# A nanobody against an ABM domain-containing protein

The surface covered by this nanobody has two parts: a helical stretch, where small and hydrophobic side chains lie among charged ones, and an adjoining β-strand whose backbone is available for hydrogen bonding. It belongs to an ABM domain-containing protein from Alteromonadales.

Target sequence: MIEFSVLLYAKEGRSEALAEALLPLVKESQKEDGAIMYDLHASETELFIITEKWLNQEALDKHEATPHFLSFQAAAEKLVDKVVRLPKVVL

Starting nanobody sequence: EVQLVESGGGVVQPGGSLRLSCAASGFTFSNYDMLWYRQAAGIERELIASILVSGLAGYVDSVKGRFTISRDNSENTMYLQMNSLRAEDTGLYYCARERELEDPNVWIMGDRGYYWGQGTLVTVSS

Predicted starting complex, target first:
């Protein structure tokens, strides 16, 4: 199981556009084999969080090669200022 | 110093083929995902294909089925085989690698988030 959260910080004034770009990414990612969890959280600011759980590294690698992932990556260059990935802490 | 050098561009007729190369140096090539972008006149660069360290390839819909990305880790070279070329494929083609920040869990998006080559020009005209 591979678990992490991805924090996406929208560029100033681009939060609504980023939210719209994230919808097809999330919908298609949730349909992938090995996608155990792929949930989008929004804040009142420019911060968006995707919580992710993947069956294994092979599933995550396939996710990163999908058309919906590459389409979002292309859009993100104009919409996202930075991305932070935080691994899940196992207590 | 990270360096990326594209080659193989040229002029072809619609329906033709070209093979682009990206020669990489200054880093351990086999440890990095690699990307192809293209830029048409008056448009910002767009991602078209990626190849992961595992060799798994990804494509945007506009090139899927026509373009094939590959890598040769022994030659530190990435390739883009372009078949069934169309006028809309005309542009400057760049290879790219993500730039690592001090914190490896943080990425800055946009042109500053990548190492870029200088590009190789592909012209598809009748």
């Amino acid at each position: 199981m591979i678990e992490f959260s991805v924090l996406l910080y929208a560029k100033e004034g681009r939060s609504e556009a980023l939210a719209e770009a994230l919808l097809p990414l999330v919908k298609e990612s949730q349909k992938e084999d090995g996608a155990i969890m792929y949930d989008l959280h929004a804040s009142e600011t420019e911060l968006f969080i995707i919580t992710e759980k993947w069956l294994n590294q092979e599933a995550l690698d396939k996710h990163e090669a999908t058309p919906h992932f590459l389409s979002f990556q292309a859009a993100a260059e104009k919409l996202v200022d930075k991305v932070v990935r935080l691994p899940k802490v196992v207590l | 110093e990270v360096q990326l050098v594209e080659s193989g561009g040229g002029v072809v007729q619609p329906g033709g083929s070209l093979r682009l190369s990206c020669a990489a140096s200054g880093f351990t090539f086999s440890n990095y995902d690699m990307l192809w972008y293209r830029q048409a006149a008056g448009i910002e660069r767009e991602l078209i294909a990626s190849i992961l360290v595992s060799g798994l390839a990804g494509y945007v819909d506009s090139v899927k089925g026509r373009f094939t990305i590959s890598r040769d880790n022994s030659e530190n070279t990435m390739y883009l085989q372009m078949n069934s070329l169309r006028a809309e494929d005309t542009g400057l083609y760049y290879c790219a690698r993500e730039r690592e920040l001090e914190d490896p869990n943080v990425w800055i998006m946009g042109d500053r988030g990548y190492y870029w080559g200088q590009g190789t020009l592909v012209t598809v005209s009748s």

All structures and binding outcomes described here were computed, not measured. Residues are numbered sequentially along each chain, without an antibody numbering scheme.

In the starting model, the binder's framework residues Tyr37, Glu44 and Leu47 met the target between Leu70 and Lys78, while CDR2 covered target Asp61, Lys62 and Ala65. CDR3 ran alongside the strand, with binder Asn105, Trp107 and Met109 forming backbone hydrogen bonds to target Arg85, Val83 and Asp81, respectively. A script chose the mutations, and each variant was built on and compared with the template, meaning the best design up to that point.

## Trial 1: L56I and G58Y

The CDR2 mutations L56I and G58Y gave a variant expected to be a much weaker binder, and neither was kept. Binder Leu56 had rested against target Asp61, Lys62 and Ala65, while Gly58 had grazed target Ala65 and Leu70. The variant could not be placed reliably on the target. Tyrosine may have crowded the helical surface, or isoleucine may have fitted it less well.

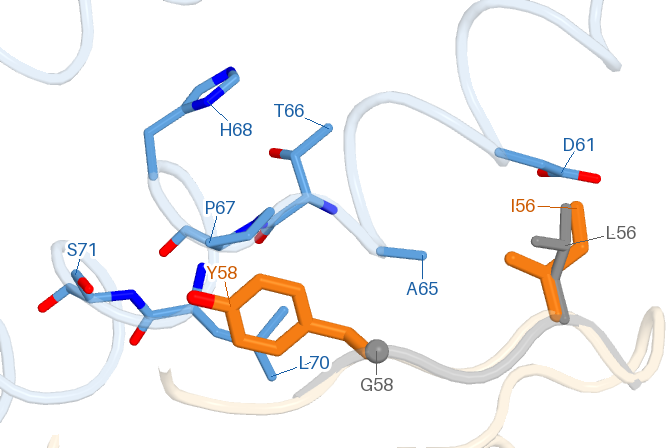
G58Y and L56I laid onto the template's pose, with old side chains in gray, new ones in orange and target residues, including Asp61, Ala65 and Leu70, in blue. The close-ups each come from a single predicted structure, whose polar contacts are dashed; the discussion ignores those that don't recur across predictions.

## Trial 2: S50Y and W107Y

Pairing S50Y in CDR2 with W107Y in CDR3 was predicted to weaken binding greatly, so the template stood. Binder Ser50 had lain just within reach of target Glu64 and Leu70, and the Trp107 ring had covered target Val83 and Arg85. No dependable complex emerged. Lack of room for a ring at position 50 was one possible cause, although the mutations were not separated.

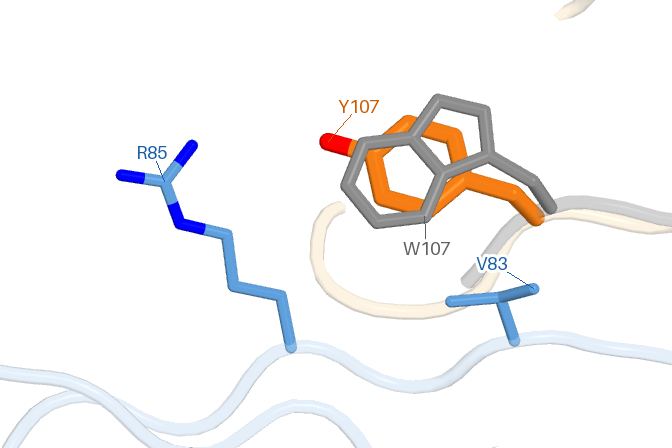
W107Y beside target Val83 and Arg85.

## Trial 3: I108F

With I108F in CDR3, the nanobody was expected to be a weaker binder, and isoleucine was retained. Binder Ile108 had leaned on target Lys82, whose long side chain offers a hydrocarbon surface below its charge. A rigid aromatic ring may have suited that surface less well, but the variant's placement was too uncertain to confirm this.

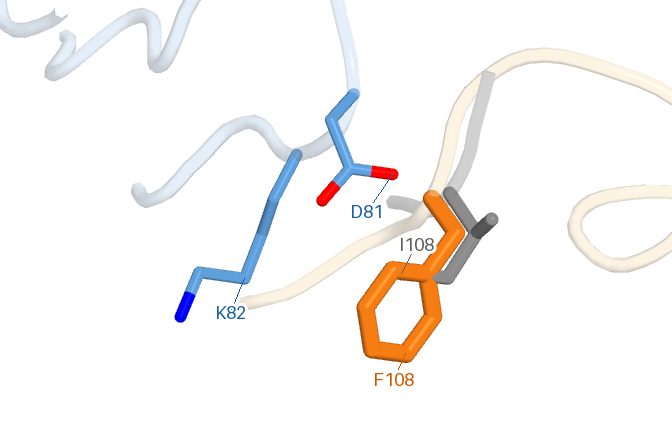
I108F beside target Asp81 and Lys82.

## Trial 4: Y59W

The CDR2 mutation Y59W left predicted binding essentially unchanged and was not adopted. Binder Tyr59 had only brushed target Ala65, Pro67 and Leu70, and tryptophan kept similarly faint contact with the latter two. The larger ring apparently found little additional surface to bury.

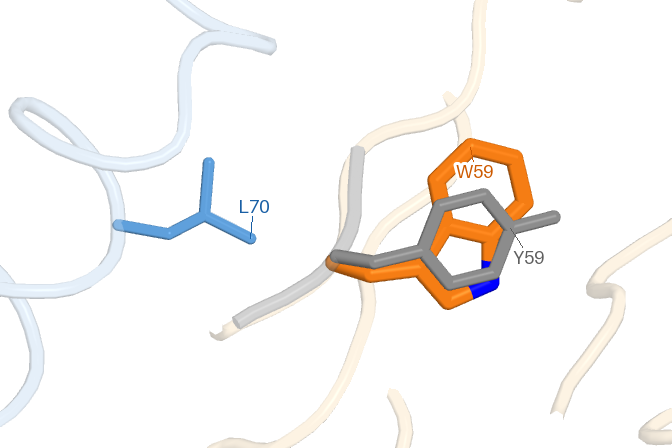
Y59W near target Leu70.

## Trial 5: S54Y and G58L

S54Y and G58L, both in CDR2, were expected to make a far weaker binder and were discarded. Binder Ser54 had made marginal contact with target Asp61, as Gly58 had with target Ala65 and Leu70. The variant had no reliable binding geometry. A small residue with little contact does not necessarily border an empty pocket, and either enlargement could have pushed the loop away.

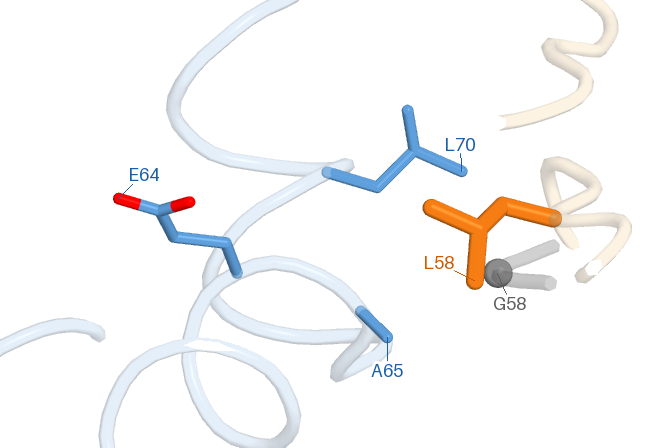
G58L with target Glu64, Ala65 and Leu70.

## Trial 6: L52N and W107Q

The variant carrying L52N in CDR2 and W107Q in CDR3 was expected to be a stronger binder, and it became the template. Binder Asn52 only skimmed target Asp61, against which leucine had packed. Binder Gln107 gave up the ring's contacts with target Val83 and Arg85 but preserved the backbone hydrogen bond to Val83.

A close approach between two negative charges, binder Asp33 and target Glu64, also disappeared. Relief of that repulsion may have helped, as may placing polar side chains beside charged target residues. Neither mutation could be credited alone.

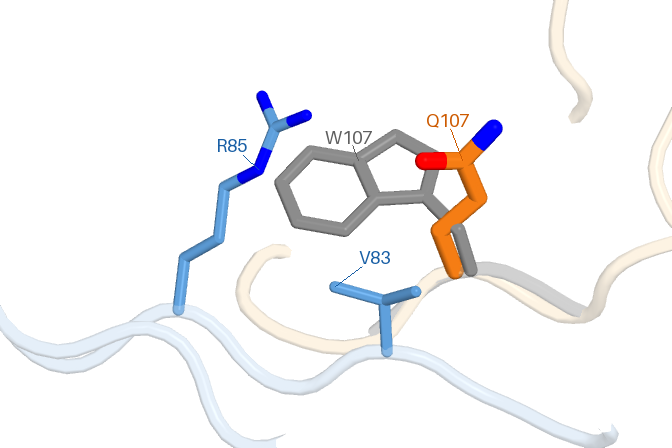
W107Q beside target Val83 and Arg85.

## Trial 7: L56K

On its own, L56K in CDR2 produced what was expected to be a much weaker binder, so leucine stayed. Binder Leu56 had spanned target Asp61, Lys62 and Ala65, whereas the lysine variant could not be positioned with confidence. Although lysine might in principle pair with the aspartate, it probably sacrificed nonpolar packing and brought a positive charge too near target Lys62.

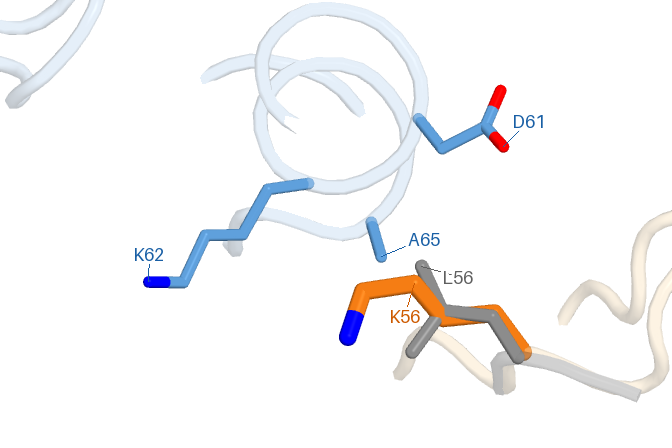
L56K with target Asp61, Lys62 and Ala65.

## Trial 8: N105W

N105W in CDR3 sharply lowered predicted binding and was rejected. Binder Asn105 had both lain against target Arg85 and formed a backbone hydrogen bond with it. No trustworthy arrangement was obtained with tryptophan, whose bulk may have been difficult to accommodate at this end of the paired strands.

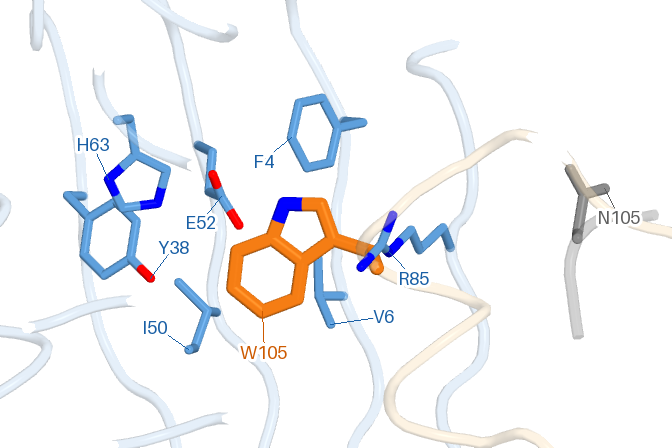
N105W laid onto the template's pose, among target residues including Phe4, Tyr38, His63 and Arg85.

## Trial 9: G58L and V106I

Combining G58L in CDR2 with V106I in CDR3 was expected to give a far weaker binder, and the template was unchanged. Binder Gly58 had lightly touched target Ala65 and Leu70, and Val106 had sat against target Val84. The new contacts could not be established. All three variants that enlarged position 58 had fared badly, suggesting limited space there, though each carried a second mutation.

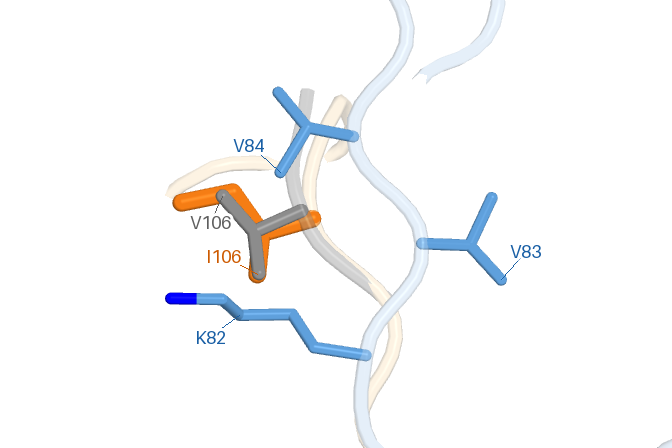
V106I beside target Lys82, Val83 and Val84.

## Trial 10: N52R and G110D

With N52R in CDR2 and G110D in CDR3, the nanobody was expected to bind about as well as the template, and the pair was not carried forward. Binder Arg52 replaced a faint contact with salt bridges to target Asp61 and Glu64. Binder Asp110 paired with target Lys11, where glycine had made a backbone hydrogen bond to target Glu77.

Meanwhile, binder Arg112 came near the like charge of target Lys11, binder Val106 lost its packing against target Val84, and binder Met109 lost both packing and backbone bonding to target Asp81. The new salt bridges appeared to be offset by this repulsion and by poorer strand pairing.

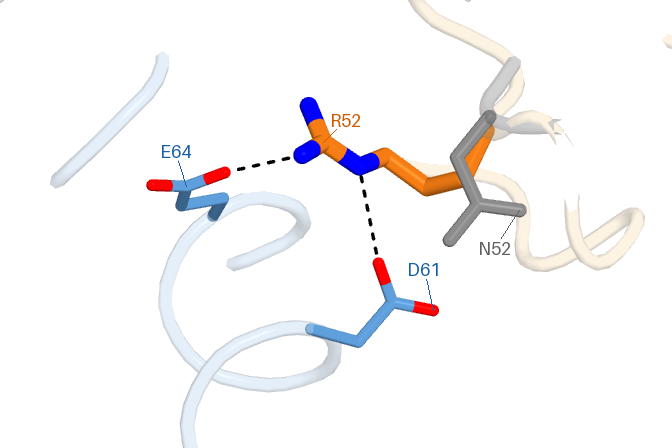
N52R with target Asp61 and Glu64.

## Trial 11: Q107V and R112G

The CDR3 mutations Q107V and R112G were expected to yield a weaker binder and were set aside. Binder Val107 maintained the backbone bond to target Val83, and position 112 had no persistent target contact before or after. Binder Met109 gained contact with target Glu77, while binder Leu47 lost its hold on target Leu70. That framework loss, or extra loop flexibility from glycine, may have contributed.

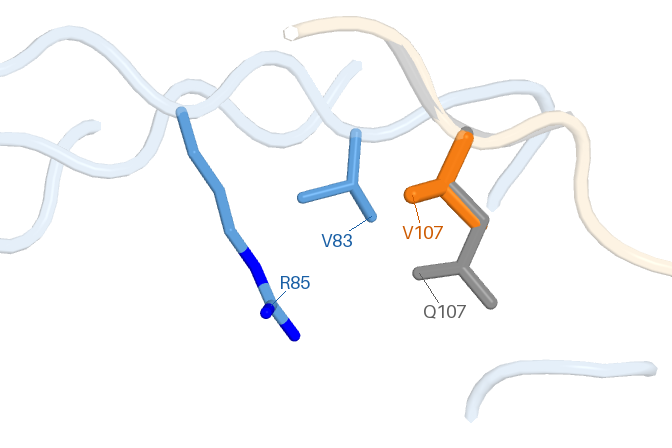
Q107V beside target Val83 and Arg85.

## Trial 12: A57G and R112A

A57G in CDR2 and R112A in CDR3 together made a design expected to be a stronger binder, and both entered the template. Binder residue 57 remained in glancing contact with target Ala65, and residue 112 still made no lasting contact. The contacts did not explain the gain, which might have reflected loop shape or charge.

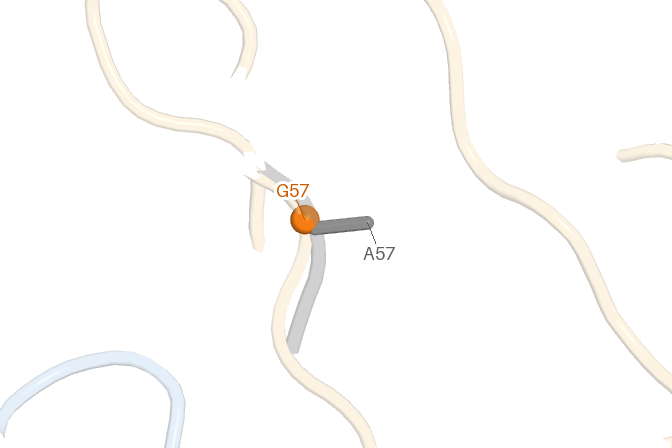
A57G, with no target residue close enough to be drawn.

## Trial 13: N105L

After N105L in CDR3, the nanobody was expected to be a much weaker binder, and asparagine was kept. Binder Leu105 retained the backbone bond to target Arg85 but no longer packed against it, and binder Leu47 parted from target Leu70. Taken with N105W, this suggested that the site favored a compact polar side chain over a hydrophobic one, even when the backbone bond survived.

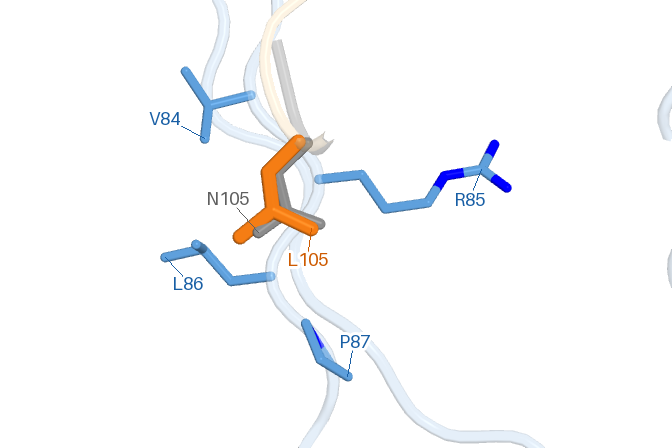
N105L with target Val84, Arg85, Leu86 and Pro87.

## Trial 14: G110M

G110M in CDR3 caused a large fall in predicted binding and was dropped. In this template, binder Gly110 had only just reached target Glu77. The methionine variant gave no well-defined complex. Since aspartate had been tolerated alongside N52R, the difficulty may have been a long nonpolar side chain in charged surroundings more than the loss of glycine itself.

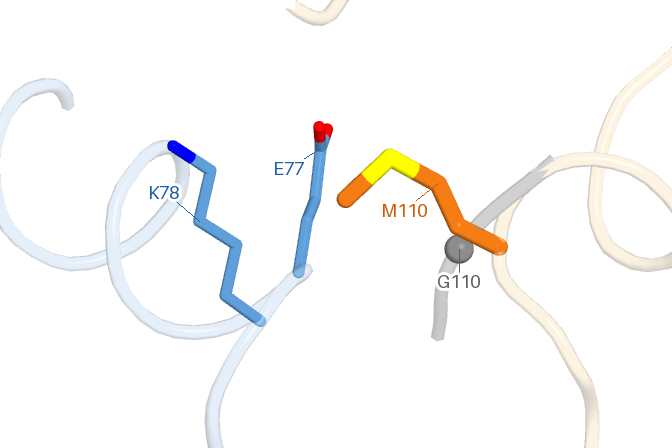
G110M laid onto the template's pose, near target Glu77 and Lys78.

## Trial 15: E98R

The charge reversal E98R in CDR3 was expected to make a stronger binder, and it joined the template. Neither glutamate nor arginine at this binder position engaged the target consistently, so direct contacts offered no explanation. A longer-range electrostatic effect or better support of the loop was possible.

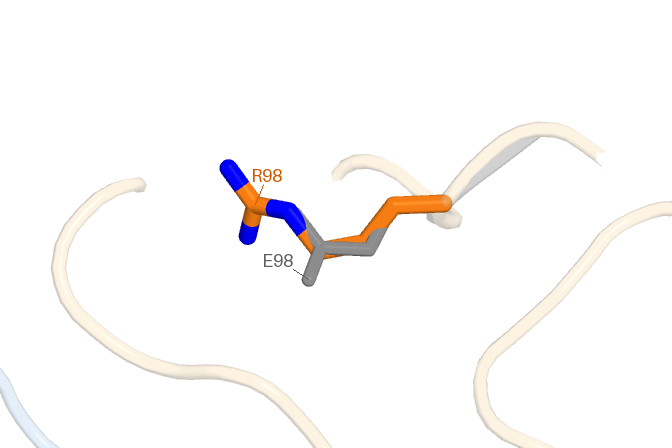
E98R, with no target residue near enough to be shown.

## Trial 16: L35D and G110H

L35D in CDR1 with G110H in CDR3 was expected to give a much weaker binder, leaving the template in place. Binder Asp35 lost leucine's slight contact with target Gln73. Binder His110 grazed target Lys11 and Asp81, where glycine had grazed Glu77. The neighboring binder Met109 gained target Lys82 but lost Ala76 and Glu77. Its withdrawal from the helix may have been costly, as may the new charge at position 35.

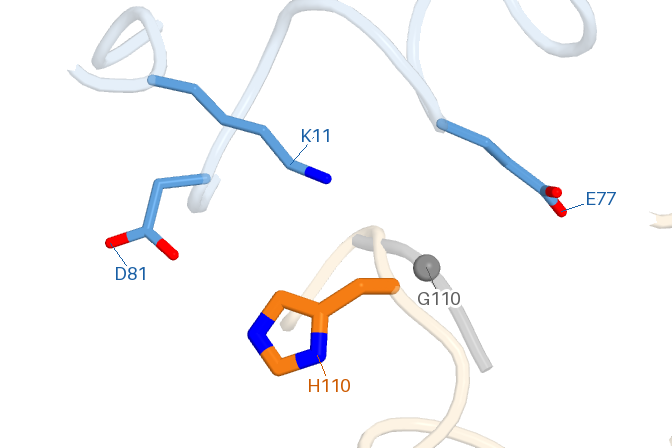
G110H with target Lys11, Glu77 and Asp81.

## Trial 17: L35I and L56I

The variant with L35I in CDR1 and L56I in CDR2 was expected to be a far weaker binder and was not retained. Binder residue 35 lost its light touch on target Gln73, and Ile56 kept target Asp61 but no longer packed against Lys62 or Ala65. Isoleucine branches closer to the backbone than leucine, which plausibly spoiled the fit at position 56, although L35I could have shared responsibility.

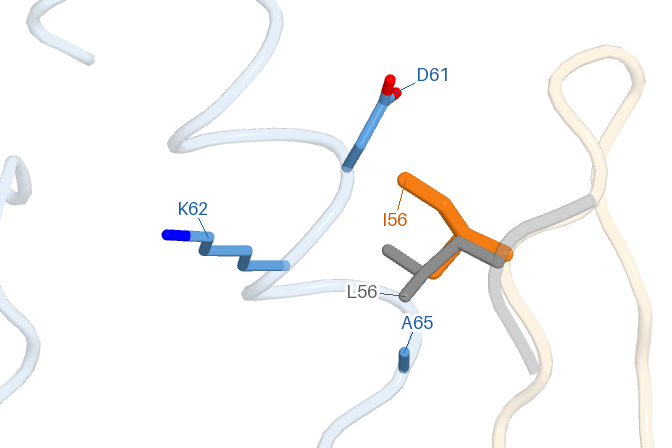
L56I with target Asp61, Lys62 and Ala65.

## The resulting design

The best design was that of trial 15, carrying L52N, A57G, E98R, W107Q and R112A. It was expected to be a much stronger binder than the starting nanobody, and its interface was modelled with confidence.

Final sequence: EVQLVESGGGVVQPGGSLRLSCAASGFTFSNYDMLWYRQAAGIERELIASINVSGLGGYVDSVKGRFTISRDNSENTMYLQMNSLRAEDTGLYYCARRRELEDPNVQIMGDAGYYWGQGTLVTVSS

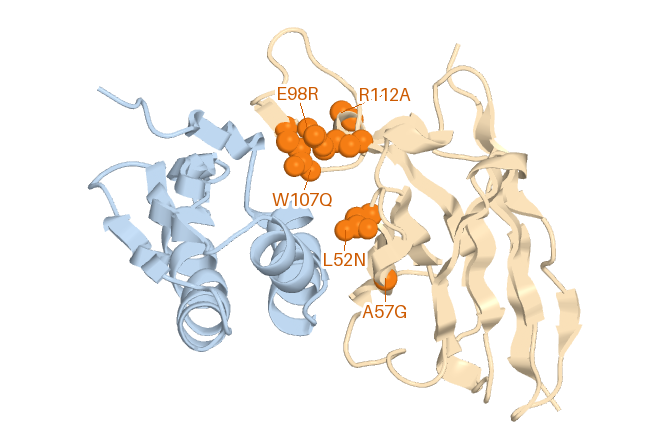
The whole final complex, with the target in pale blue, the binder in pale orange and the side chains that differ from the start as orange spheres.

## What the target favors

Along the target strand, the predictions favored a CDR3 that kept backbone bonds from binder Asn105, Gln107 and Met109 to target Arg85, Val83 and Asp81. Compact, polar asparagine suited position 105, and position 107 needed no aromatic ring. Aliphatic residues completed the segment: binder Val106 lay against target Val84, isoleucine was preferred to phenylalanine at 108, and Met109 linked target Ala76 and Glu77 in the helix with Val80, Asp81 and Val83.

On the helical surface, the favored arrangement placed binder Leu56 across target Asp61, Lys62 and Ala65. The framework supplied the rest, with Leu47 on target Leu70, Gln73 and Ala74, Val60 on target Leu70, Lys64 on target Pro67, Glu44 on target Lys78, and Tyr37 hydrogen-bonded to target Glu77. These framework positions were not varied.

The predictions argued against lysine at binder position 56, bulky hydrophobic residues at 105 and methionine at 110. Evidence against isoleucine at 56, larger residues at 58 and histidine at 110 came only from paired mutations. Added salt bridges brought no net predicted benefit when strand contacts were lost with them. The predicted gains came from polar Asn52 with Gln107, small Gly57 with Ala112, and Arg98, all of which left the strand pairing and the packing of Leu56 intact.